# Shaping a minibinder for a NifU domain

A tryptophan stands out on the helical face of this target, amid tyrosines, a phenylalanine and aliphatic side chains. The target is a bacterial NIF system FeS cluster assembly NifU C-terminal domain-containing protein, and the binder is a 94-residue minibinder.

Target sequence: MIEHNHDIADEQERMQALIENISAYIEQYHGGWVKLISFEGSTVEVALGGACDGCPLTETTLQGWVAGTVRQFFPEVKTIKAV

Starting binder: SPVRRFRIVANKAIDRVLAKIKKGEPNLKEKAVKIFRKKLGDFLKKQDPNDPDVIEIRKIADDFMKDLENGEFKSGEELGYLLMLFKVTVELNL

In silico complex, binder last:
Amino acid sequence: MIEHNHDIADEQERMQALIENISAYIEQYHGGWVKLISFEGSTVEVALGGACDGCPLTETTLQGWVAGTVRQFFPEVKTIKAV
Amino acid sequence: SPVRRFRIVANKAIDRVLAKIKKGEPNLKEKAVKIFRKKLGDFLKKQDPNDPDVIEIRKIADDFMKDLENGEFKSGEELGYLLMLFKVTVELNL
């Protein structure tokens, strides 16, 4: 691979792209959305909306899909939380 | 570059299979395998096999094809998740 990840800005852009793809998936199959609020150190904060907002199944979806997917691409992330 | 062209090929194939999922077509796994095997295979045949970018593309494509061919998908949603993972991999790891 010729392209290198050189700094924190690259990691922010990569996390943003990841969350956008997760959101597109959730929108298609569950009618909700997720947005990146912050990515600081090992902590990712997201916002949920639409059909995802306030539903217990929505919280399970966040834990199952968002957390697993984020850690697959960013193994250093230790905390994923909804705000 | 081969990376940019691969992203186009991969995303078009992904969108084609996603459309079939939305339509509720039968035999989604078999159809997806045929589409990706042809599109990714045809792309890779045209590339310089010693190009470092092509080597990485081939690894990503091979890993995806193994997951697709070996996977058991009880619903279009499960296939859709694998497709999302591939899309992100192509976007972020290339």
């Amino acid at each position: 691979m010729i392209e290198h990840n050189h700094d924190i800005a690259d990691e922010q852009e990569r996390m943003q792209a990841l969350i956008e793809n997760i959101s597109a998936y959730i929108e298609q199959y569950h009618g909700g959305w997720v947005k990146l609020i912050s990515f600081e150190g090992s902590t990712v904060e997201v916002a949920l909306g639409g059909a995802c907002d306030g539903c217990p199944l929505t919280e399970t979806t966040l834990q199952g899909w968002v957390a697993g997917t984020v850690r697959q691409f960013f193994p250093e992330v230790k905390t994923i939380k909804a705000v | 570059s081969p990376v940019r062209r691969f992203r186009i090929v991969a995303n078009k194939a992904i969108d084609r299979v996603l459309a079939k999922i939305k339509k509720g077509e039968p035999n989604l796994k078999e159809k997806a395998v045929k589409i990706f095997r042809k599109k990714l295979g045809d792309f890779l045949k045209k590339q310089d096999p010693n190009d470092p970018d092509v080597i990485e593309i081939r690894k990503i494509a091979d890993d995806f094809m193994k997951d697709l061919e070996n996977g058991e998908f009880k619903s279009g949603e499960e296939l859709g998740y694998l497709l999302m993972l591939f899309k992100v991999t192509v976007e972020l790891n290339l």

All structures and binding outcomes here are computational estimates, and none has been measured.

At the start, the binder engages mainly through helix 4, from E77 beside target Y25, Y29, H30 and W65 to L92 beside target R14. Each variant makes replacements in the binder and is compared with the working design, the best so far.

## Helix 4 and its tip

What does L92K do at the tip of helix 4?

Prediction: It is predicted to diminish binding greatly. Binder L92 rests against target R14, whereas the lysine variant cannot be placed reliably on the target. Trading a nonpolar contact for a positive charge beside an arginine is a plausible cause.

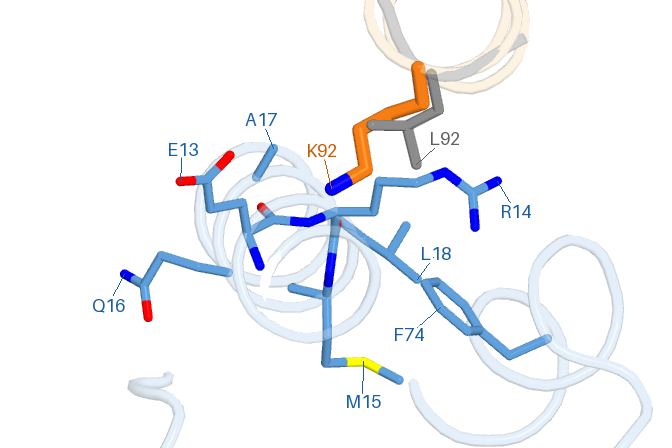
Binder L92K overlaid on the earlier pose near target R14 and L18, with the old side chain gray, the new one orange and target residues blue. Here and below, any dashes link polar atoms that lie close in one sampled model; the text follows the consensus of the predictions, so the two can differ.

How do G76Y, G80F, M84H and L92D fare together, all on helix 4?

Prediction: This is a far poorer predicted binder. The binder's glycines lie just within reach of target Y29, M84 meets target N21 and T69, and L92 meets R14. No dependable arrangement emerges afterward. Rings may crowd the glycine sites, and polar groups may suit 84 and 92 badly, but these effects cannot be separated.

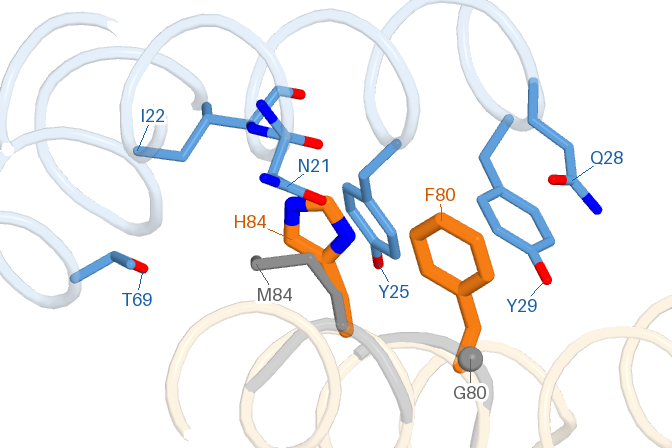
Binder M84H and G80F overlaid on the earlier pose near target N21, Y25, Y29 and T69.

What follows from D53E in helix 3, with E91G, L92R and N93A in helix 4?

Prediction: Predicted affinity is much lower, and the binder's position becomes uncertain. Glycine cannot keep binder E91's side-chain hydrogen bond to target N21, and R92 would bring like charge toward target R14. Either could matter more than changing D53 or N93, which have little or no contact.

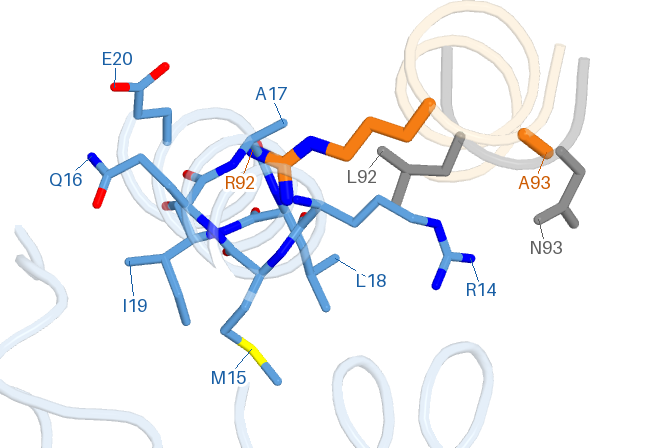
Binder L92R and N93A overlaid on the earlier pose near target R14, A17 and L18.

And M84I, V88Q and E91S in helix 4, with L94Y in the tail?

Prediction: The variant underperforms badly in silico. Binder V88 normally nestles against target L18, N21 and F73, a largely nonpolar spot that may suit glutamine poorly. The contacts of M84 and E91 are also at stake, while L94 has no lasting partner. With no trustworthy model of the complex, the cause stays open.

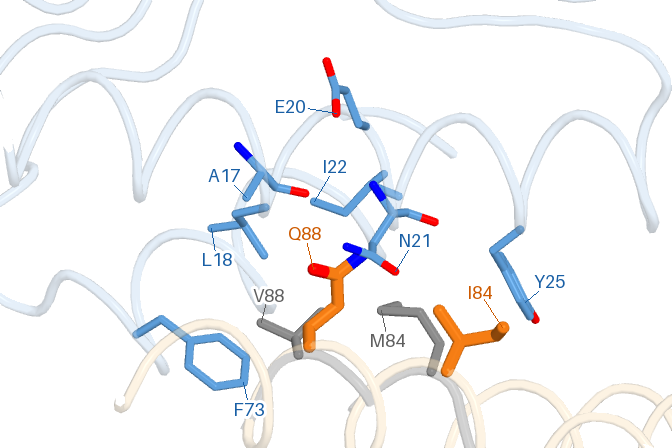
Binder M84I and V88Q overlaid on the earlier pose near target L18, N21, I22 and F73.

What does M84E do alone, midway along helix 4?

Prediction: It is predicted to destabilize the complex severely. Binder M84 lies against target N21 and T69, and the glutamate variant finds no convincing placement. Although both neighbors are polar, covering a carboxylate probably costs more than they can repay. The starting binder remains the working design.

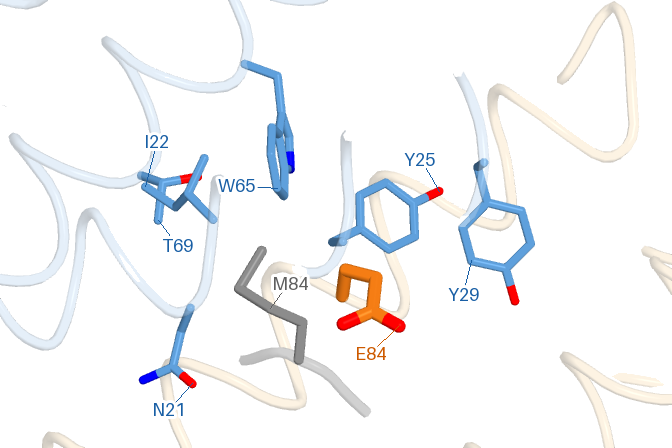
Binder M84E with target N21, Y25, W65 and T69.

## Helix 1 and the flanks of the interface

How does L18E in the binder's helix 1 fare?

Prediction: It is predicted to boost binding. The leucine only grazes target Q28 and Y29, and the glutamate only grazes Q28, so contacts do not explain the gain. A charged side chain may simply suit this edge better. L18E enters the working design.

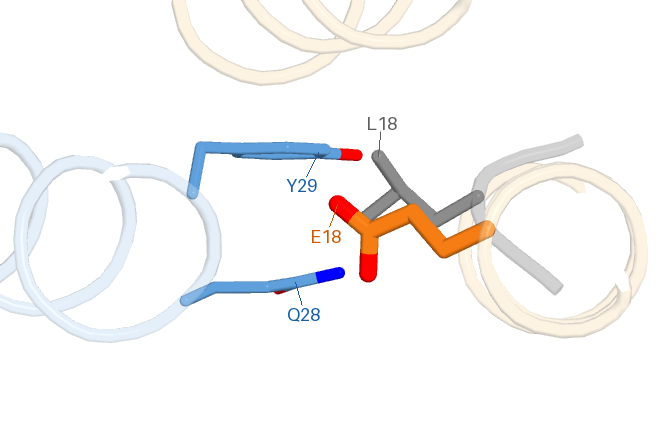
Binder L18E beside target Q28 and Y29.

What happens with Y81R on helix 4?

Prediction: Predicted affinity is lower. Arginine keeps the tyrosine's contacts with target Y25 and W65 but loses its hydrogen bond to target T69. Binder E77 also loses a backbone hydrogen bond with Y25, though binder L92 gains contact with target L18. Tyrosine's ring and hydroxyl seem the better match here, and Y81 stays.

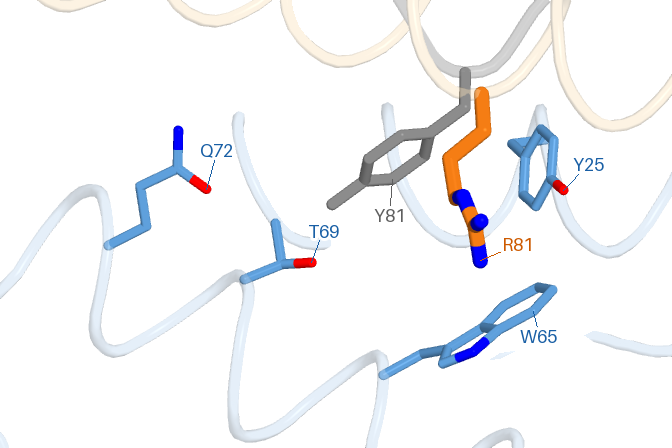
Binder Y81R with target Y25, W65 and T69.

What about E56D in helix 3?

Prediction: Predicted binding is essentially unchanged. Neither side chain has a lasting target contact, and the charge is preserved. The working design keeps E56.

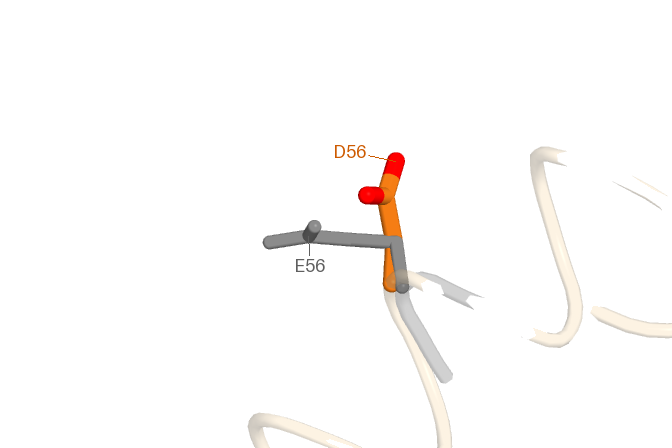
Binder E56D, with no target residue close enough to be drawn.

How does E18Q in helix 1 combine with E77K, E91I and L92E in helix 4?

Prediction: The result is a much poorer predicted binder with no clear placement. Binder E77 hydrogen-bonds to target H30, has a backbone hydrogen bond with Y25 and touches Y29, so reversing its charge may be disruptive. However, the variant also alters E18 near target Q28, removes E91's bond to N21 and puts a charge at 92.

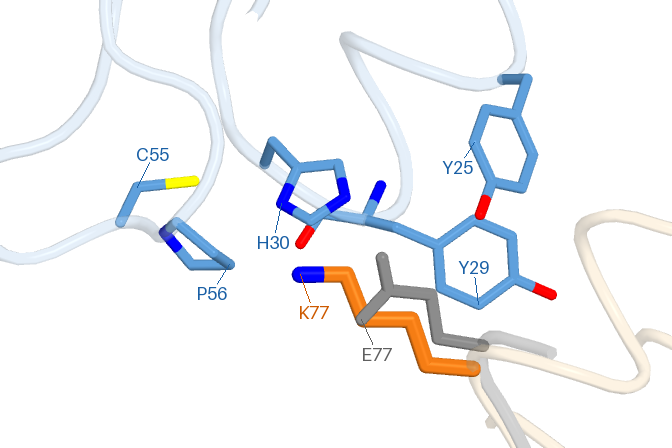
Binder E77K overlaid on the earlier pose near target Y25, Y29 and H30.

What comes of P2V and I8R in helix 1, D67K in helix 3 and V90A in helix 4?

Prediction: This variant outperforms the working design in silico. None of these positions has a steady target contact beforehand, and afterward only K67 brushes target Q72. Yet the binder shifts. Its I14 now lies against target Y25 and Y29, and its D15 hydrogen-bonds to Y29, while I21 and E77 leave Y29 and E77 loses its backbone bond with Y25.

In this arrangement, binder E18 hydrogen-bonds to target Y25 and H30, and binder M84 sits among target I22, Y25, I26 and W65. The gain probably reflects this new fit, though no single replacement can be credited. All four are carried forward.

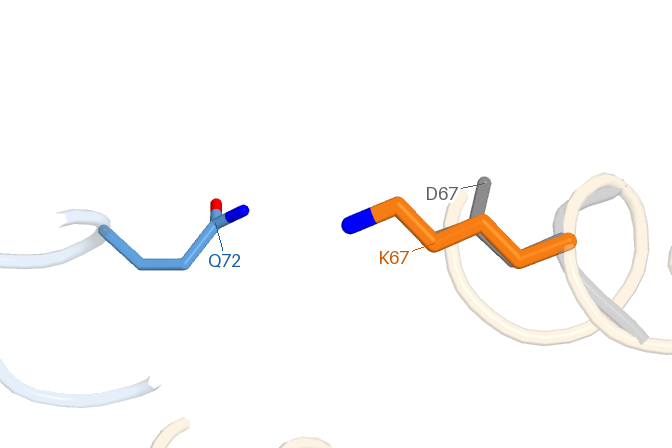
Binder D67K near target Q72, with the old binder overlaid on the new pose.

## The face around target Y25 and W65

What do E18Q in helix 1 and Y81N, M84A and E91R in helix 4 do?

Prediction: Predicted affinity falls sharply, and the complex has no reliable geometry. Binder Y81 normally contacts target W65 and G68 and hydrogen-bonds with G68 and T69, using backbone atoms. Shrinking both Y81 and M84 probably hollows out the interface. Glutamine may also alter E18's hydrogen bonds, while E91 only skims target N21.

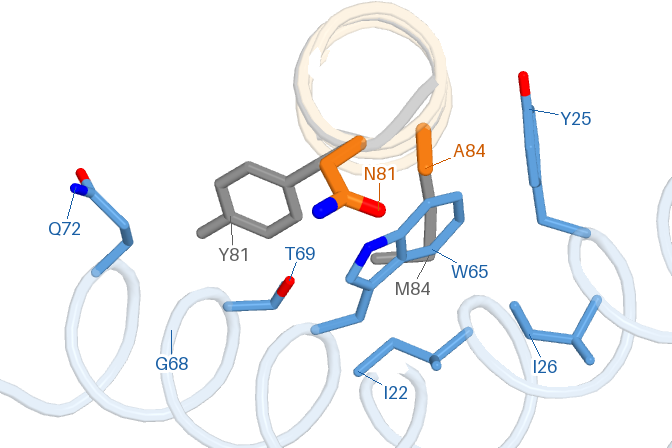
Binder Y81N and M84A overlaid on the earlier pose near target I22, Y25, W65 and T69.

How about K39E in helix 2, with E78D, V88A and E91L in helix 4?

Prediction: The combination is predicted to diminish binding. Binder V88 touches target N21, I22 and F73, but alanine keeps only F73. L91 reaches target I8, and positions 39 and 78 stay out of contact. The binder shifts, regaining earlier contacts through I21 and E77 while I14 and D15 leave the target's tyrosines. Lost bulk at 88 may contribute, though it is not tested alone.

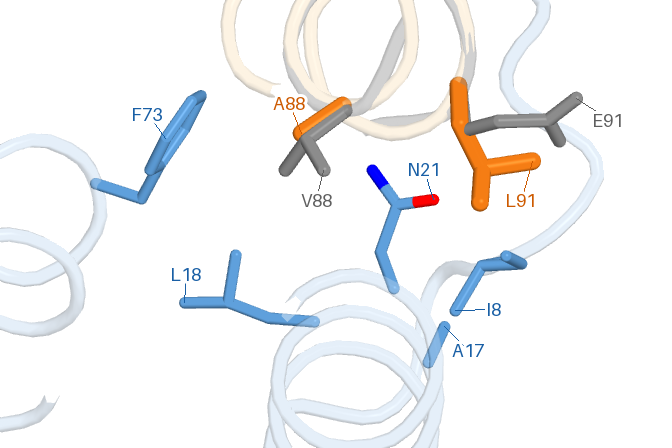
Binder V88A and E91L near target I8, N21 and F73, with the old binder overlaid on the new pose.

What does M84F do at the center of helix 4?

Prediction: It underperforms by a wide margin in silico. Phenylalanine keeps methionine's contacts with target I22 and Y25 but exchanges I26 and W65 for N21 and T69. Binder D15 also loses its packing against target Y29, and E18 loses packing against Y25 and its bond to H30. The rigid ring apparently fits less well than a flexible chain, so being hydrophobic is not enough.

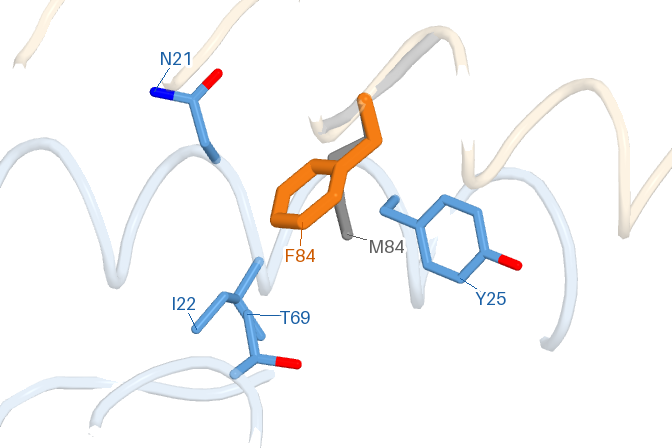
Binder M84F near target N21, I22, Y25 and T69, with the old binder overlaid on the new pose.

And K87Q, one turn farther along?

Prediction: It is predicted to destabilize the complex greatly. Binder K87 lies against target Y25, and the glutamine variant has no well-defined position. Lysine's long chain and positive charge can both favor an aromatic ring, which may explain why a shorter, neutral amide serves poorly.

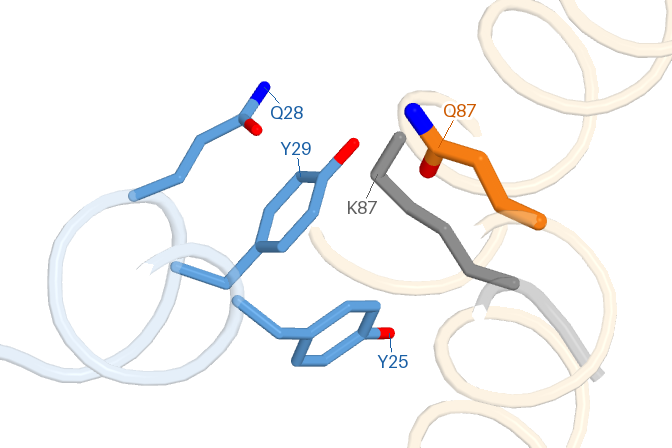
Binder K87Q overlaid on the earlier pose near target Y25, Q28 and Y29.

## The rim, from target Y29 to F73

What results from E18D in helix 1, K66D in helix 3, and Y81M and L85R in helix 4?

Prediction: This is a far poorer predicted binder. D18 loses glutamate's hydrogen bonds to target Y25 and H30, perhaps for lack of reach. M81 touches target Y25 and W65 without tyrosine's hydrogen bonds. R85 only brushes target T69, Q72 and F73, where leucine rests firmly against Q72, and position 66 makes no steady contact. The binder shifts, its I14 and D15 again leaving the tyrosines as I21, K22 and E77 gain contacts. The losses probably add up.

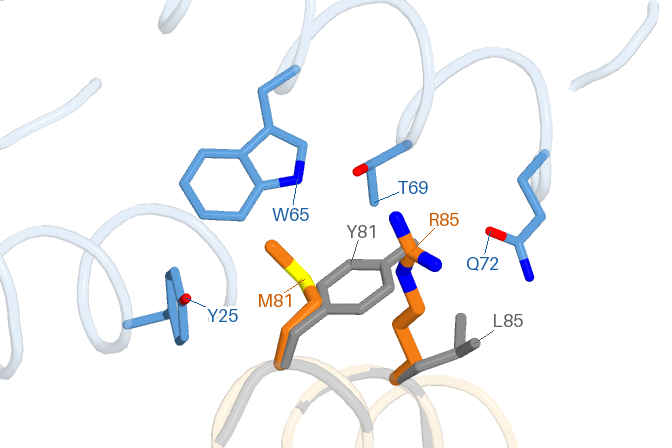
Binder Y81M and L85R near target Y25, W65, T69 and Q72, with the old binder overlaid on the new pose.

How do D15I and E18M in helix 1 fare with G80V and L92W in helix 4?

Prediction: Predicted affinity is far lower, with no credible placement. The nonpolar replacements cannot reproduce the side-chain hydrogen bonds of binder D15 and E18 to target Y29, Y25 and H30. Valine adds bulk near target Y25 and W65, and tryptophan may overfill leucine's place among target A17, L18, N21 and F73. Any of these could contribute.

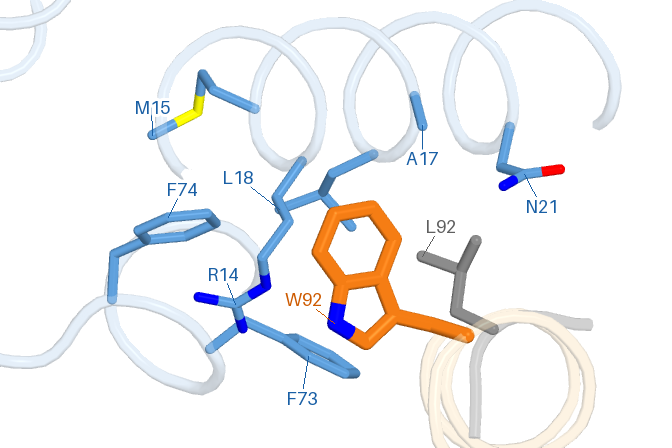
Binder L92W with target A17, L18, N21 and F73.

## What this target wants

The best design carries P2V, I8R, L18E, D67K and V90A. It is a far better predicted binder than the start, and its interface is modelled with confidence.

Final binder: SVVRRFRRVANKAIDRVEAKIKKGEPNLKEKAVKIFRKKLGDFLKKQDPNDPDVIEIRKIADDFMKKLENGEFKSGEELGYLLMLFKVTAELNL

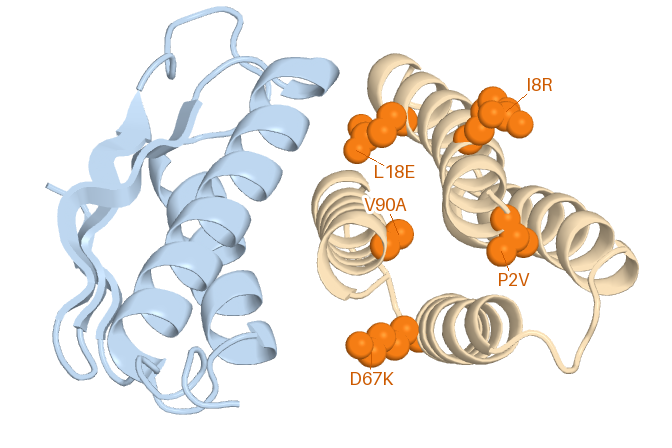
The whole final complex, with the target pale blue, the binder pale orange and side chains that differ from the start as orange spheres.

The predictions favor a mostly nonpolar face on binder helix 4. Position 84 suits flexible methionine among target I22, Y25, I26 and W65, while V88 and L92 cover the patch around target N21 and F73. Position 81 suits tyrosine, combining contact with target W65 and hydrogen bonding near T69, and 87 suits lysine against target Y25. Binder L85 meets target Q72, and E77 touches L57 and hydrogen-bonds to T61.

On helix 1, the favored arrangement places nonpolar I14 against target Y25 and Y29, with acidic D15 and E18 hydrogen-bonding to Y29, Y25 and H30.

Single replacements argue against glutamate or phenylalanine at binder position 84, arginine at 81, glutamine at 87 and lysine at 92. Combined replacements suggest, less firmly, avoiding bulk at 80, a smaller or polar residue at 88, and the loss of the acidic side chains on helix 1. Positions away from the interface also deserve attention, since changing them can alter how the whole binder is predicted to sit.